# Nanobody design against a Nitrospira cupredoxin-like protein

The target is an EfeO-type cupredoxin-like domain-containing protein from Nitrospira.

Target sequence: MRFPAAHRAIRSAGLCIGAGLLAACAAVSPGTDSVPTHHIQIQNGVTPQRLDVHVGDEIRWHNLRSEPVKISLLSHLSGSGVSCQTGFSSFGSLDDTATIPPNGYVSLCFSQAGSIQYNVWLNLDDPLRSMTPTARIVVSTRPT

Starting nanobody, numbered sequentially rather than by an antibody scheme: EVQLVESGGGLVQAGGSLRLSCVASGITVSTAVLAWYRQPPGNERDWVATIWKGETRYADSVKGRFTVSRDNAKNTLYLQMNSLEPEDTATYYCWDFFNSIWGQGTLVTVSS

This is the structural model for those sequences.
């Protein structure tokens, strides 16, 4: 299963009309980063263990440990169910696992509503004793 | 190519026992990190047990009733399930941690 190739959609432009000026486009708040990003922290466990998001939101898993960790989704990902990813691919195909480097992150955007459970292994040198409790992401449709 | 093939599922009455097998190819069971997961009907997969280097950990819901073992000569992982309850009804999967490979699963049905 593969991601659709490209969707580097760039923000639509806010147009700064600065006749002259510099009128301080800096005074205009750039509130055009419209896709919410939700952050999950991995250190001694996963926080939060339940995350509620909407379709299209970005979820980032941040590895706060000094060692790599591995995340495994308990649901099979399909290319039609995911609209963005970082770190969940192998040879151009979508995977349901990712290894997160120290102080790095991986991310997904889900394009379908549902519930996704996952585990994280905090120490790849001792996988038996380092699996976190099952955590959950609940993806809801946006209100129209 | 790594493959995991589960077998041994079936219908069993509550209180009964069943042994599942997971035959591996493309990996060596004695050095792998292998797990059993299960997916109850209409629910998501739940972790059951993990084995690595002769040590095993179990989910609380199965401790004392389920035992993981392996036969290195047959490259096979086993799950011995005793004192089965209707809540143990699920498709059981074997999973390889390092290659992130699932088997196709074997259905266990526990009738009351």
């Amino acid at each position: 299963m593969r991601f659709p190739a490209a969707h580097r959609a760039i923000r639509s432009a806010g147009l700064c009309i600065g006749a002259g000026l510099l009128a301080a486009c800096a005074a205009v708040s750039p509130g055009t980063d419209s896709v919410p990003t939700h952050h999950i922290q991995i250190q001694n466990g996963v926080t939060p263990q339940r995350l509620d998001v909407h379709v299209g939101d970005e979820i980032r898993w941040h590895n706060l440990r000094s060692e790599p960790v591995k995340i495994s989704l308990l649901s099979h990902l399909s290319g039609s169910g995911v609209s963005c990813q970082t770190g969940f691919s192998s040879f151009g195909s979508l995977d349901d696992t990712a290894t997160i480097p120290p102080n790095g992150y991986v991310s997904l955007c889900f394009s379908q509503a549902g519930s996704i459970q996952y585990n994280v292994w905090l120490n790849l040198d001792d996988p038996l004793r380092s699996m976190t409790p099952t955590a959950r992401i609940v993806v809801s449709t946006r209100p129209t | 190519e790594v493959q995991l093939v589960e077998s041994g599922g079936g219908l069993v009455q509550a209180g009964g026992s069943l042994r599942l097998s997971c035959v591996a190819s493309g990996i060596t069971v004695s050095t792998a990190v292998l797990a059993w997961y299960r997916q109850p009907p209409g629910n998501e997969r739940d972790w059951v047990a993990t084995i690595w280097k002769g040590e095993t950990r179990y989910a609380d819901s199965v401790k004392g009733r389920f035992t993981v073992s392996r036969d290195n000569a047959k490259n096979t992982l086993y799950l011995q399930m005793n004192s089965l309850e209707p809540e143990d009804t699920a498709t059981y999967y074997c999973w390889d941690f390092f290659n992130s490979i699932w088997g196709q699963g074997t259905l266990v049905t526990v009738s009351s």

All structures and effects on binding are computed, so they are presumably reasonable guesses rather than measurements.

## CDR1 and the aromatic contacts

Binder Arg57 to Tyr with Phe97 to Ile — predicted call: worse. In the starting design, the first incumbent, Arg57 in CDR2 rests on target Leu128. Phe97 in CDR3 lies against target Lys70, Trp121, Leu124 and Pro127, with a backbone hydrogen bond to that lysine. The mutant cannot be placed reliably. Losing the broad ring is a plausible cause, but the two replacements are not separated.

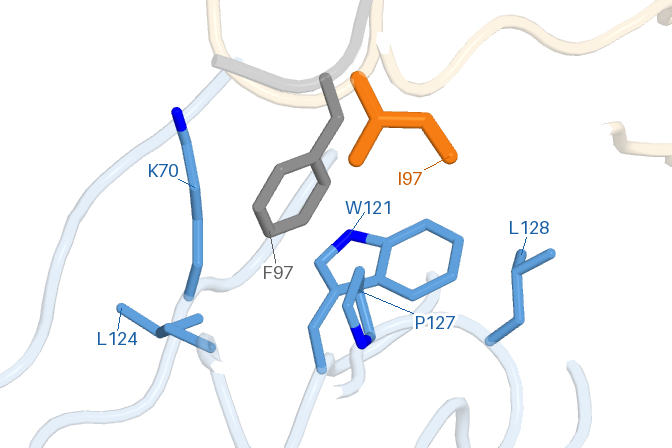
Phe97 to Ile near target Lys70, Trp121, Leu124 and Pro127, with the old side chain gray, the new one orange and target residues blue. Here and below, any dashes link polar atoms that lie close in one sampled model; some don't hold up in repeat predictions, and the text doesn't count them.

For the Val33 to Ile variant, the interface is predicted to bind worse. Binder Val33 in CDR1 sits against target Pro127, and adding a single methylene leaves the docking uncertain. This suggests there is little spare room beside the proline.

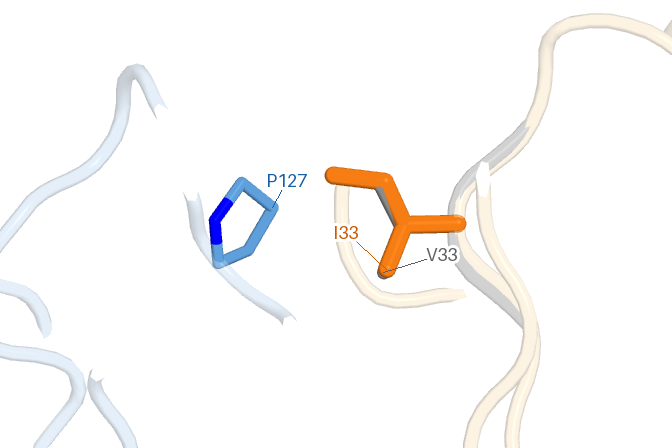
Val33 to Ile beside target Pro127, with the mutant laid onto the incumbent's pose.

Mutant Val33 to Thr, Trp52 to Gly and Arg57 to Ala; predicted binding is diminished. The incumbent's Trp52 in CDR2 covers the target loop from Asp125 to Leu128, and the other two residues touch the same loop. No dependable complex emerges, perhaps because two large side chains disappear while a nonpolar contact turns polar.

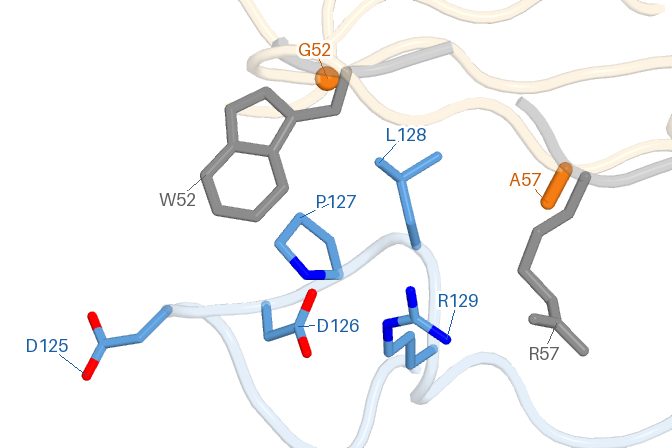
Trp52 to Gly and Arg57 to Ala along target Asp125 through Arg129.

Trp95 to Ile — predicted call: worse. Binder Trp95 in CDR3 lies against the target's strand residues Ser72 and Trp121, and the mutant has no well-defined placement. Isoleucine is also hydrophobic, so the reach and flat face of the indole probably matter.

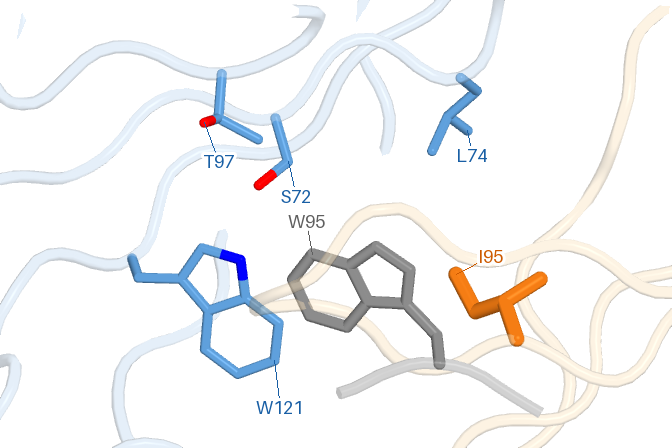
Trp95 to Ile near target Ser72, Leu74, Thr97 and Trp121.

For the variant with Val33 to Thr, Gly54 to Asp and Thr56 to Ser, the modelled interface binds worse. Only the first of these binder positions makes a firm contact, with target Pro127. Binder Gly54 has no steady partner, and Thr56 merely grazes target Leu128. The mutant's position is unresolved, and either a hydroxyl beside the proline or lost glycine flexibility could contribute.

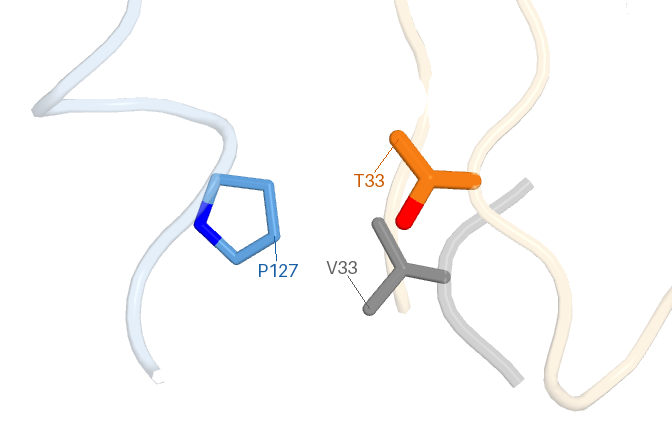
Val33 to Thr beside target Pro127.

## CDR2 and the target loop around Leu128

Mutant Trp52 to Lys, Lys53 to Asp and Arg57 to Asp; computed binding is diminished. The incumbent's Trp52 and Arg57 both lean on target Leu128, while its Lys53 makes no lasting contact. The target's Asp125 and Asp126 might seem to invite a lysine, yet no convincing complex forms. Covering the loop's nonpolar part may matter more than matching its charge.

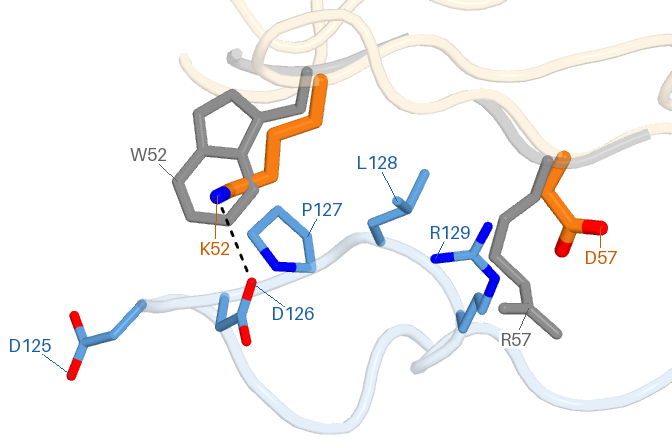
Trp52 to Lys and Arg57 to Asp along target Asp125 through Arg129.

Glu55 to Lys with Phe98 to Leu — predicted call: worse. Binder Glu55 touches target Leu128 and forms a salt bridge with target Arg129, whereas Phe98 in CDR3 only brushes target Lys70 and Leu124. The mutant docks unreliably. Turning attraction into repulsion is a likely explanation, though the leucine may share the blame.

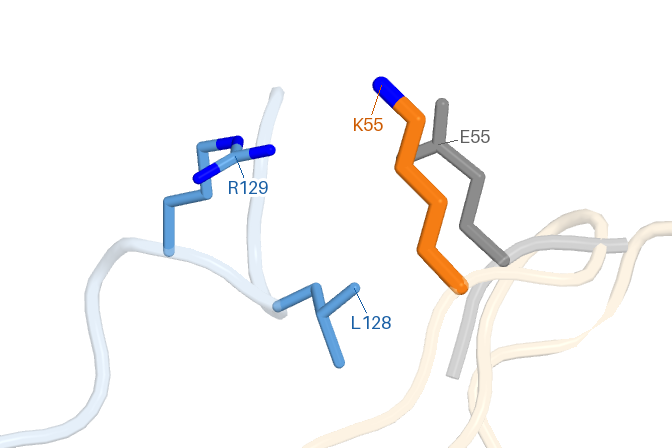
Glu55 to Lys near target Leu128 and Arg129.

For the Ile51 to Phe and Glu55 to Pro variant, the interface is expected to bind worse. Binder Ile51 hardly reaches target Leu128, so a ring there may mainly disturb CDR2 itself. Proline restricts the backbone and cannot pair with target Arg129. With no trustworthy placement, neither effect can be singled out.

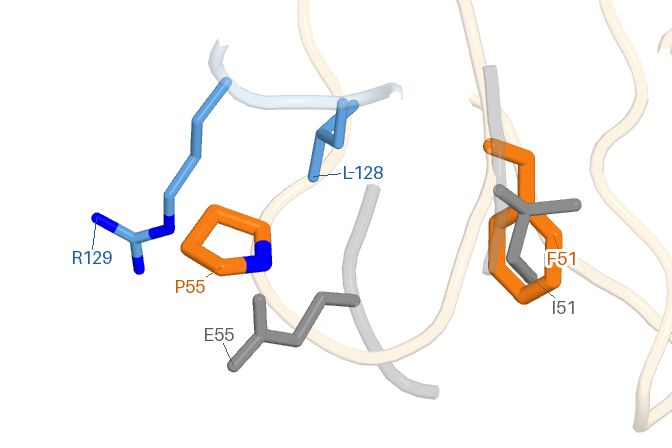
Glu55 to Pro and Ile51 to Phe near target Leu128 and Arg129.

## CDR3 beside target Lys70

Mutant Trp52 to Phe, Phe98 to Tyr and Ser100 to Ala; predicted binding is roughly preserved. Binder Phe52 keeps target Pro127 and Leu128 but gives up the aspartates. Binder Ala100 still touches target Thr97 but lacks the serine's hydrogen bonds to it and to target Lys70. New hydrogen bonds may compensate: binder Tyr98's backbone to target Lys70, binder Arg57 to target Leu128's backbone, and binder Trp102 to target Asp96. The starting design remains the incumbent.

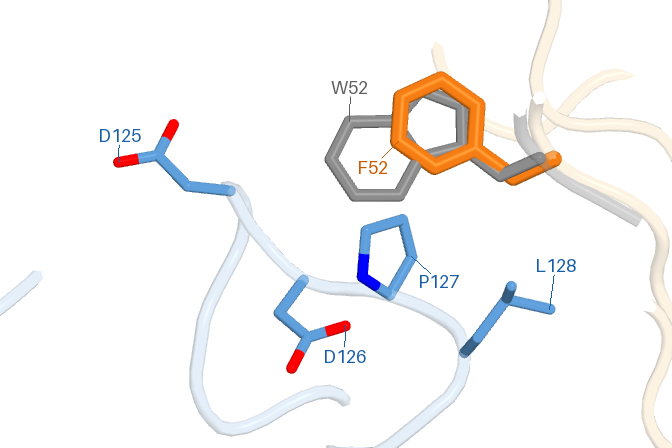
Trp52 to Phe along target Asp125 through Leu128.

Ile51 to Met with Phe98 to Lys — predicted call: far better. Binder Lys98 trades the ring's glancing contacts for a backbone hydrogen bond to target Lys70. Binder Met51 stays at the fringe of target Leu128, and framework Glu44 stops pressing against target Ser115. These small shifts do not explain so large a gain, especially as the previous mutant makes the same backbone bond. Both replacements enter the new incumbent.

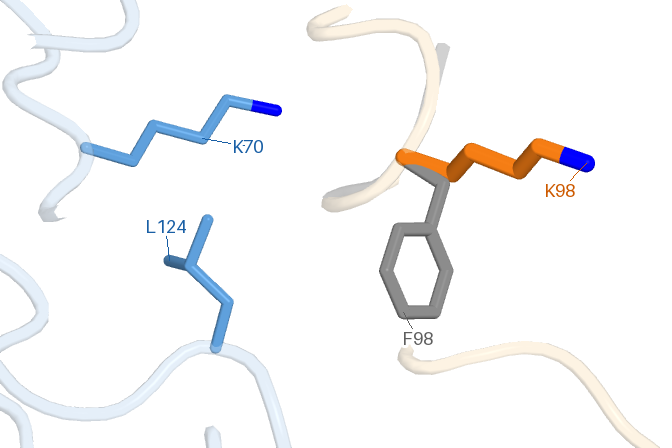
Phe98 to Lys near target Lys70 and Leu124.

## The CDR2 and CDR3 flanks

For the variant with Thr50 to Leu, Trp52 to Arg and Arg57 to Val, predicted binding is worse. Binder Leu50 keeps the threonine's contact with target Leu128. Where the incumbent's Trp52 rests on target Pro127, the arginine also reaches target Leu128 and hydrogen-bonds to target Asp125's backbone. Binder Val57, however, loses target Arg129 and nearly loses Leu128. The added bond apparently cannot offset the combined changes in shape.

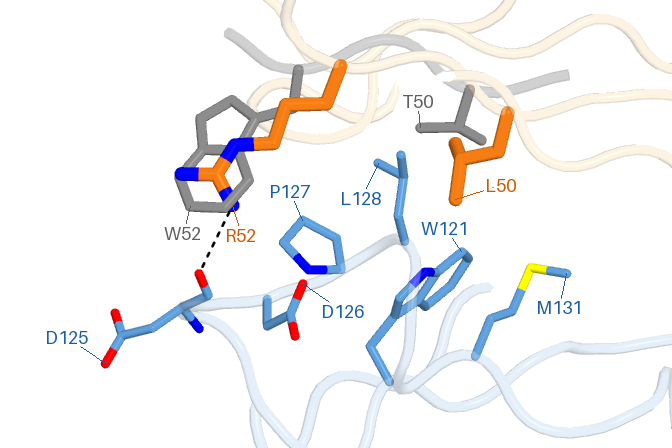
Trp52 to Arg and Thr50 to Leu near target Trp121, Asp125 through Leu128, and Met131.

Mutant Glu55 to Asp and Ser100 to Asn; modelled binding is diminished. Binder Asp55 still touches target Leu128 but seems too short for the salt bridge to target Arg129. Binder Asn100 exchanges hydrogen bonds with target Lys70 and Thr97 for bonding to target Asp95. Binder Glu44 also loses a salt bridge with target Arg136, and binder Trp102 leaves target Leu74, so the cost may be spread widely.

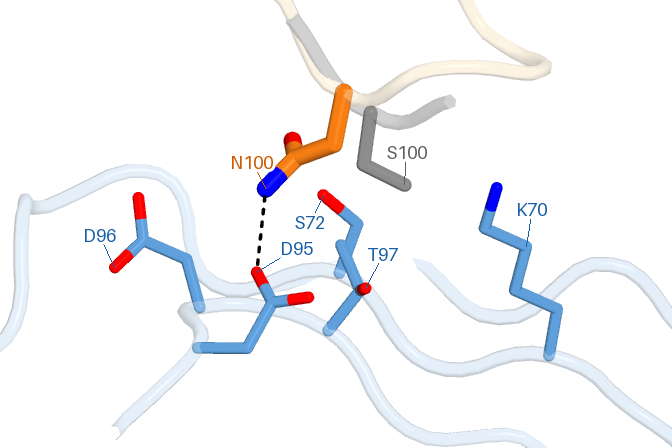
Ser100 to Asn near target Lys70, Asp95 and Thr97.

Thr50 to Val, Phe97 to Tyr and Ser100 to Leu — predicted call: far worse. No credible binding arrangement remains. Valine removes a hydroxyl beside target Leu128, tyrosine adds one near target Trp121 and Pro127, and leucine's side chain cannot hydrogen-bond to target Lys70 or Thr97. Any of these could be costly.

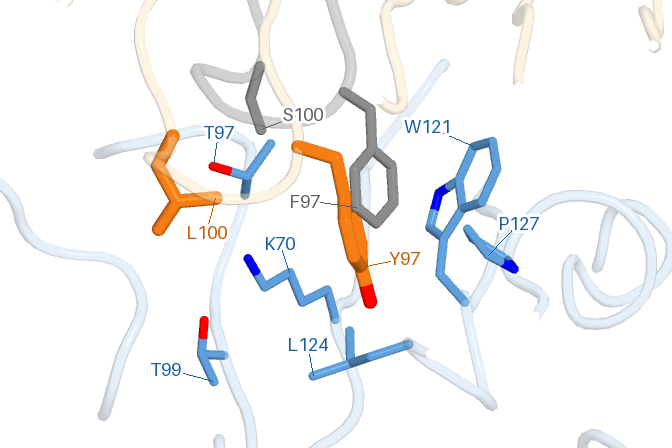
Phe97 to Tyr and Ser100 to Leu near target Lys70, Thr97, Trp121 and Pro127.

For the Thr56 to Ser variant, the interface is predicted to bind about the same. The threonine has no steady partner, and the serine only skims target Leu128, so the methyl group seems dispensable. Binder Arg57 gains a hydrogen bond to that leucine's backbone without evident benefit, and the incumbent stays.

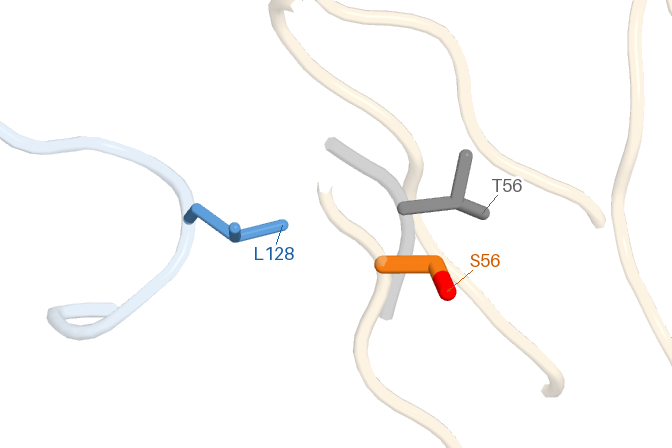
Thr56 to Ser beside target Leu128.

## Around target Pro127 and Arg129

Mutant Val33 to Ala, Thr56 to Ser and Lys98 to Tyr; predicted binding is enhanced. Binder Ala33 still meets target Pro127, and binder Ser56 grazes target Leu128. Binder Tyr98 gives up the backbone hydrogen bond for light contact with target Lys70, Leu124 and Pro127, while framework Glu44 settles back against target Ser115. An easier fit beside the proline would agree with the isoleucine result, but alanine is not tested alone. All three replacements are carried forward.

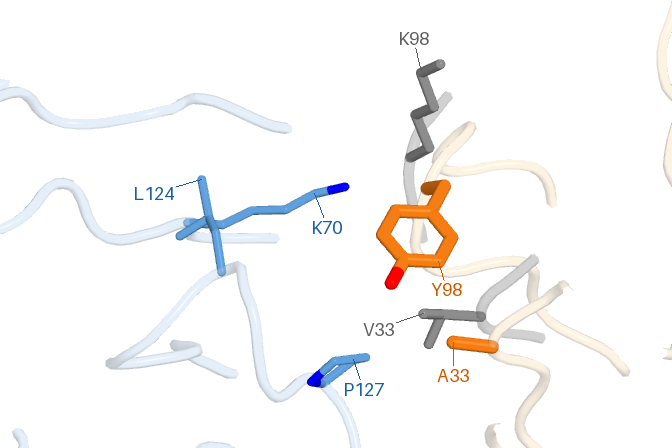
Lys98 to Tyr and Val33 to Ala near target Lys70, Leu124 and Pro127.

Ala33 to Val, Phe97 to Val and Ser100 to Asn — predicted call: far worse. The complex becomes poorly defined. Earlier incumbents tolerate Val33, so suspicion falls more on removing the ring from target Trp121 and Pro127 and on replacing the serine that bonds to target Lys70.

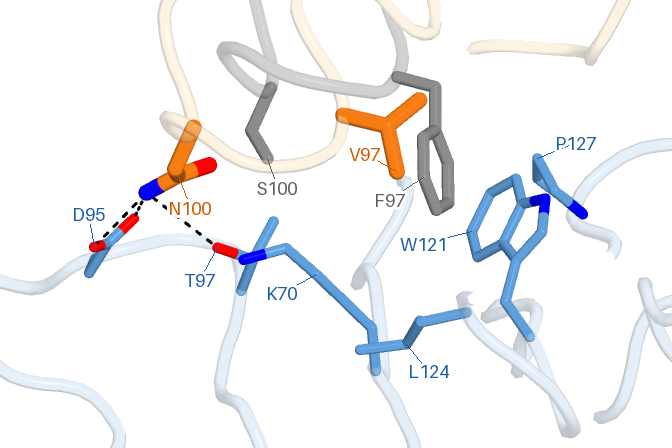
Phe97 to Val and Ser100 to Asn near target Lys70, Thr97, Trp121 and Pro127.

For the Arg57 to Glu variant, computed binding is about the same. Both side chains lie against target Leu128 and Arg129, and glutamate turns a close pairing of positive charges into a salt bridge. Losses elsewhere may cancel the benefit: binder Glu44, Arg45 and Glu55 no longer rest on target Ser115, Leu74 and Leu128, respectively. The incumbent keeps Arg57.

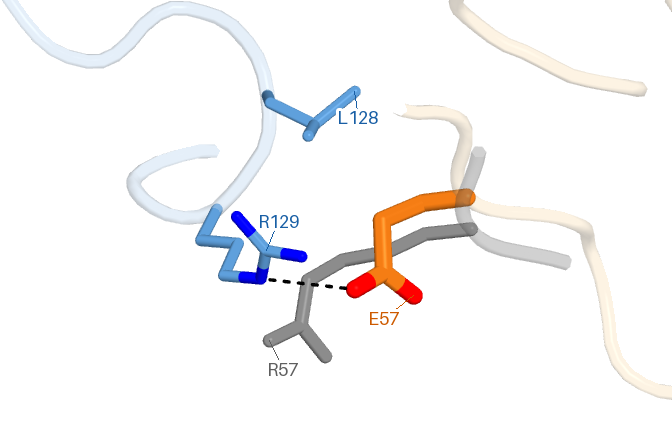
Arg57 to Glu near target Leu128 and Arg129.

Mutant Phe97 to Trp; predicted binding is enhanced. Binder Trp97 retains the backbone hydrogen bond and the contacts with target Lys70, Trp121 and Pro127. It also reaches target Leu124, which the incumbent's Phe97 does not. The larger ring probably fills this largely nonpolar patch more fully. Although binder Glu55 slips off target Leu128, the replacement is kept.

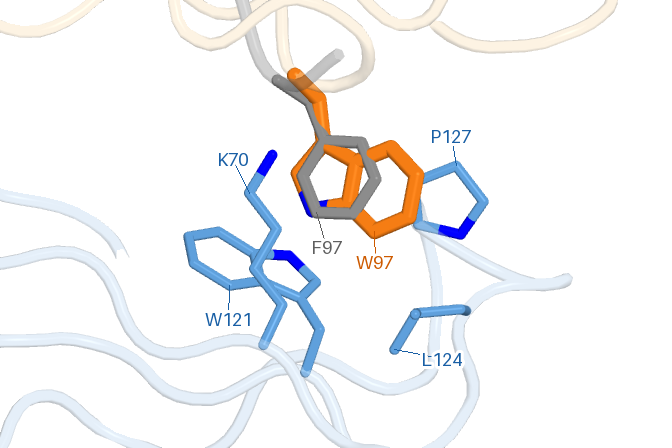
Phe97 to Trp among target Lys70, Trp121, Leu124 and Pro127.

## The whole interface

The best design carries Val33 to Ala, Ile51 to Met, Thr56 to Ser, Phe97 to Trp and Phe98 to Tyr. Its interface is confidently modelled, and it is predicted to bind far better than the start.

Final sequence: EVQLVESGGGLVQAGGSLRLSCVASGITVSTAALAWYRQPPGNERDWVATMWKGESRYADSVKGRFTVSRDNAKNTLYLQMNSLEPEDTATYYCWDWYNSIWGQGTLVTVSS

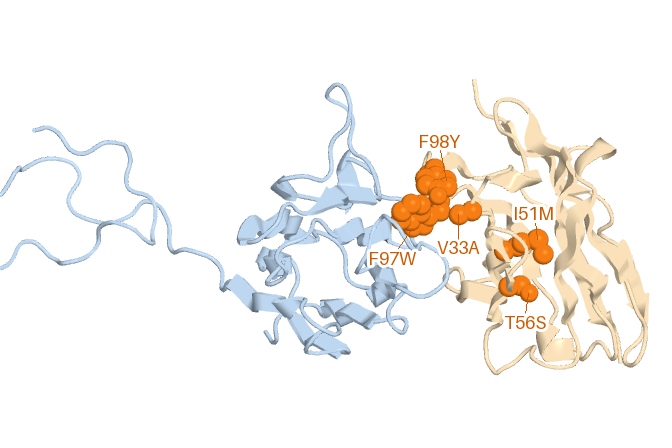
The final complex, with the target pale blue, the binder pale orange and side chains that differ from the start as orange spheres.

The predictions favor large aromatics in CDR3: Trp95 against target Ser72 and Trp121, and Trp97 among target Lys70, Trp121, Leu124 and Pro127. Single replacements support both. They also favor a small binder residue 33 beside that proline. Binder Met51 and Tyr98 arrive only in combinations, so their individual worth is unknown.

With less certainty, they favor a binder with an aromatic at 52 over target Pro127 and Leu128, glutamate at 55 reaching target Arg129, a long side chain of either charge at 57, and small residues at 50 and 100. Framework Tyr37 meets target Leu74 and Asn119, framework Glu44 meets target Ile116 and Gln117, and framework Trp47 meets target Met131, though none of these is varied.

In the binder, the predictions argue against isoleucine at 33 or 95. From combined mutants only, they also discourage aliphatic residues or tyrosine at 97, nonaromatic residues at 52, giving up Glu55, and enlarging residue 100.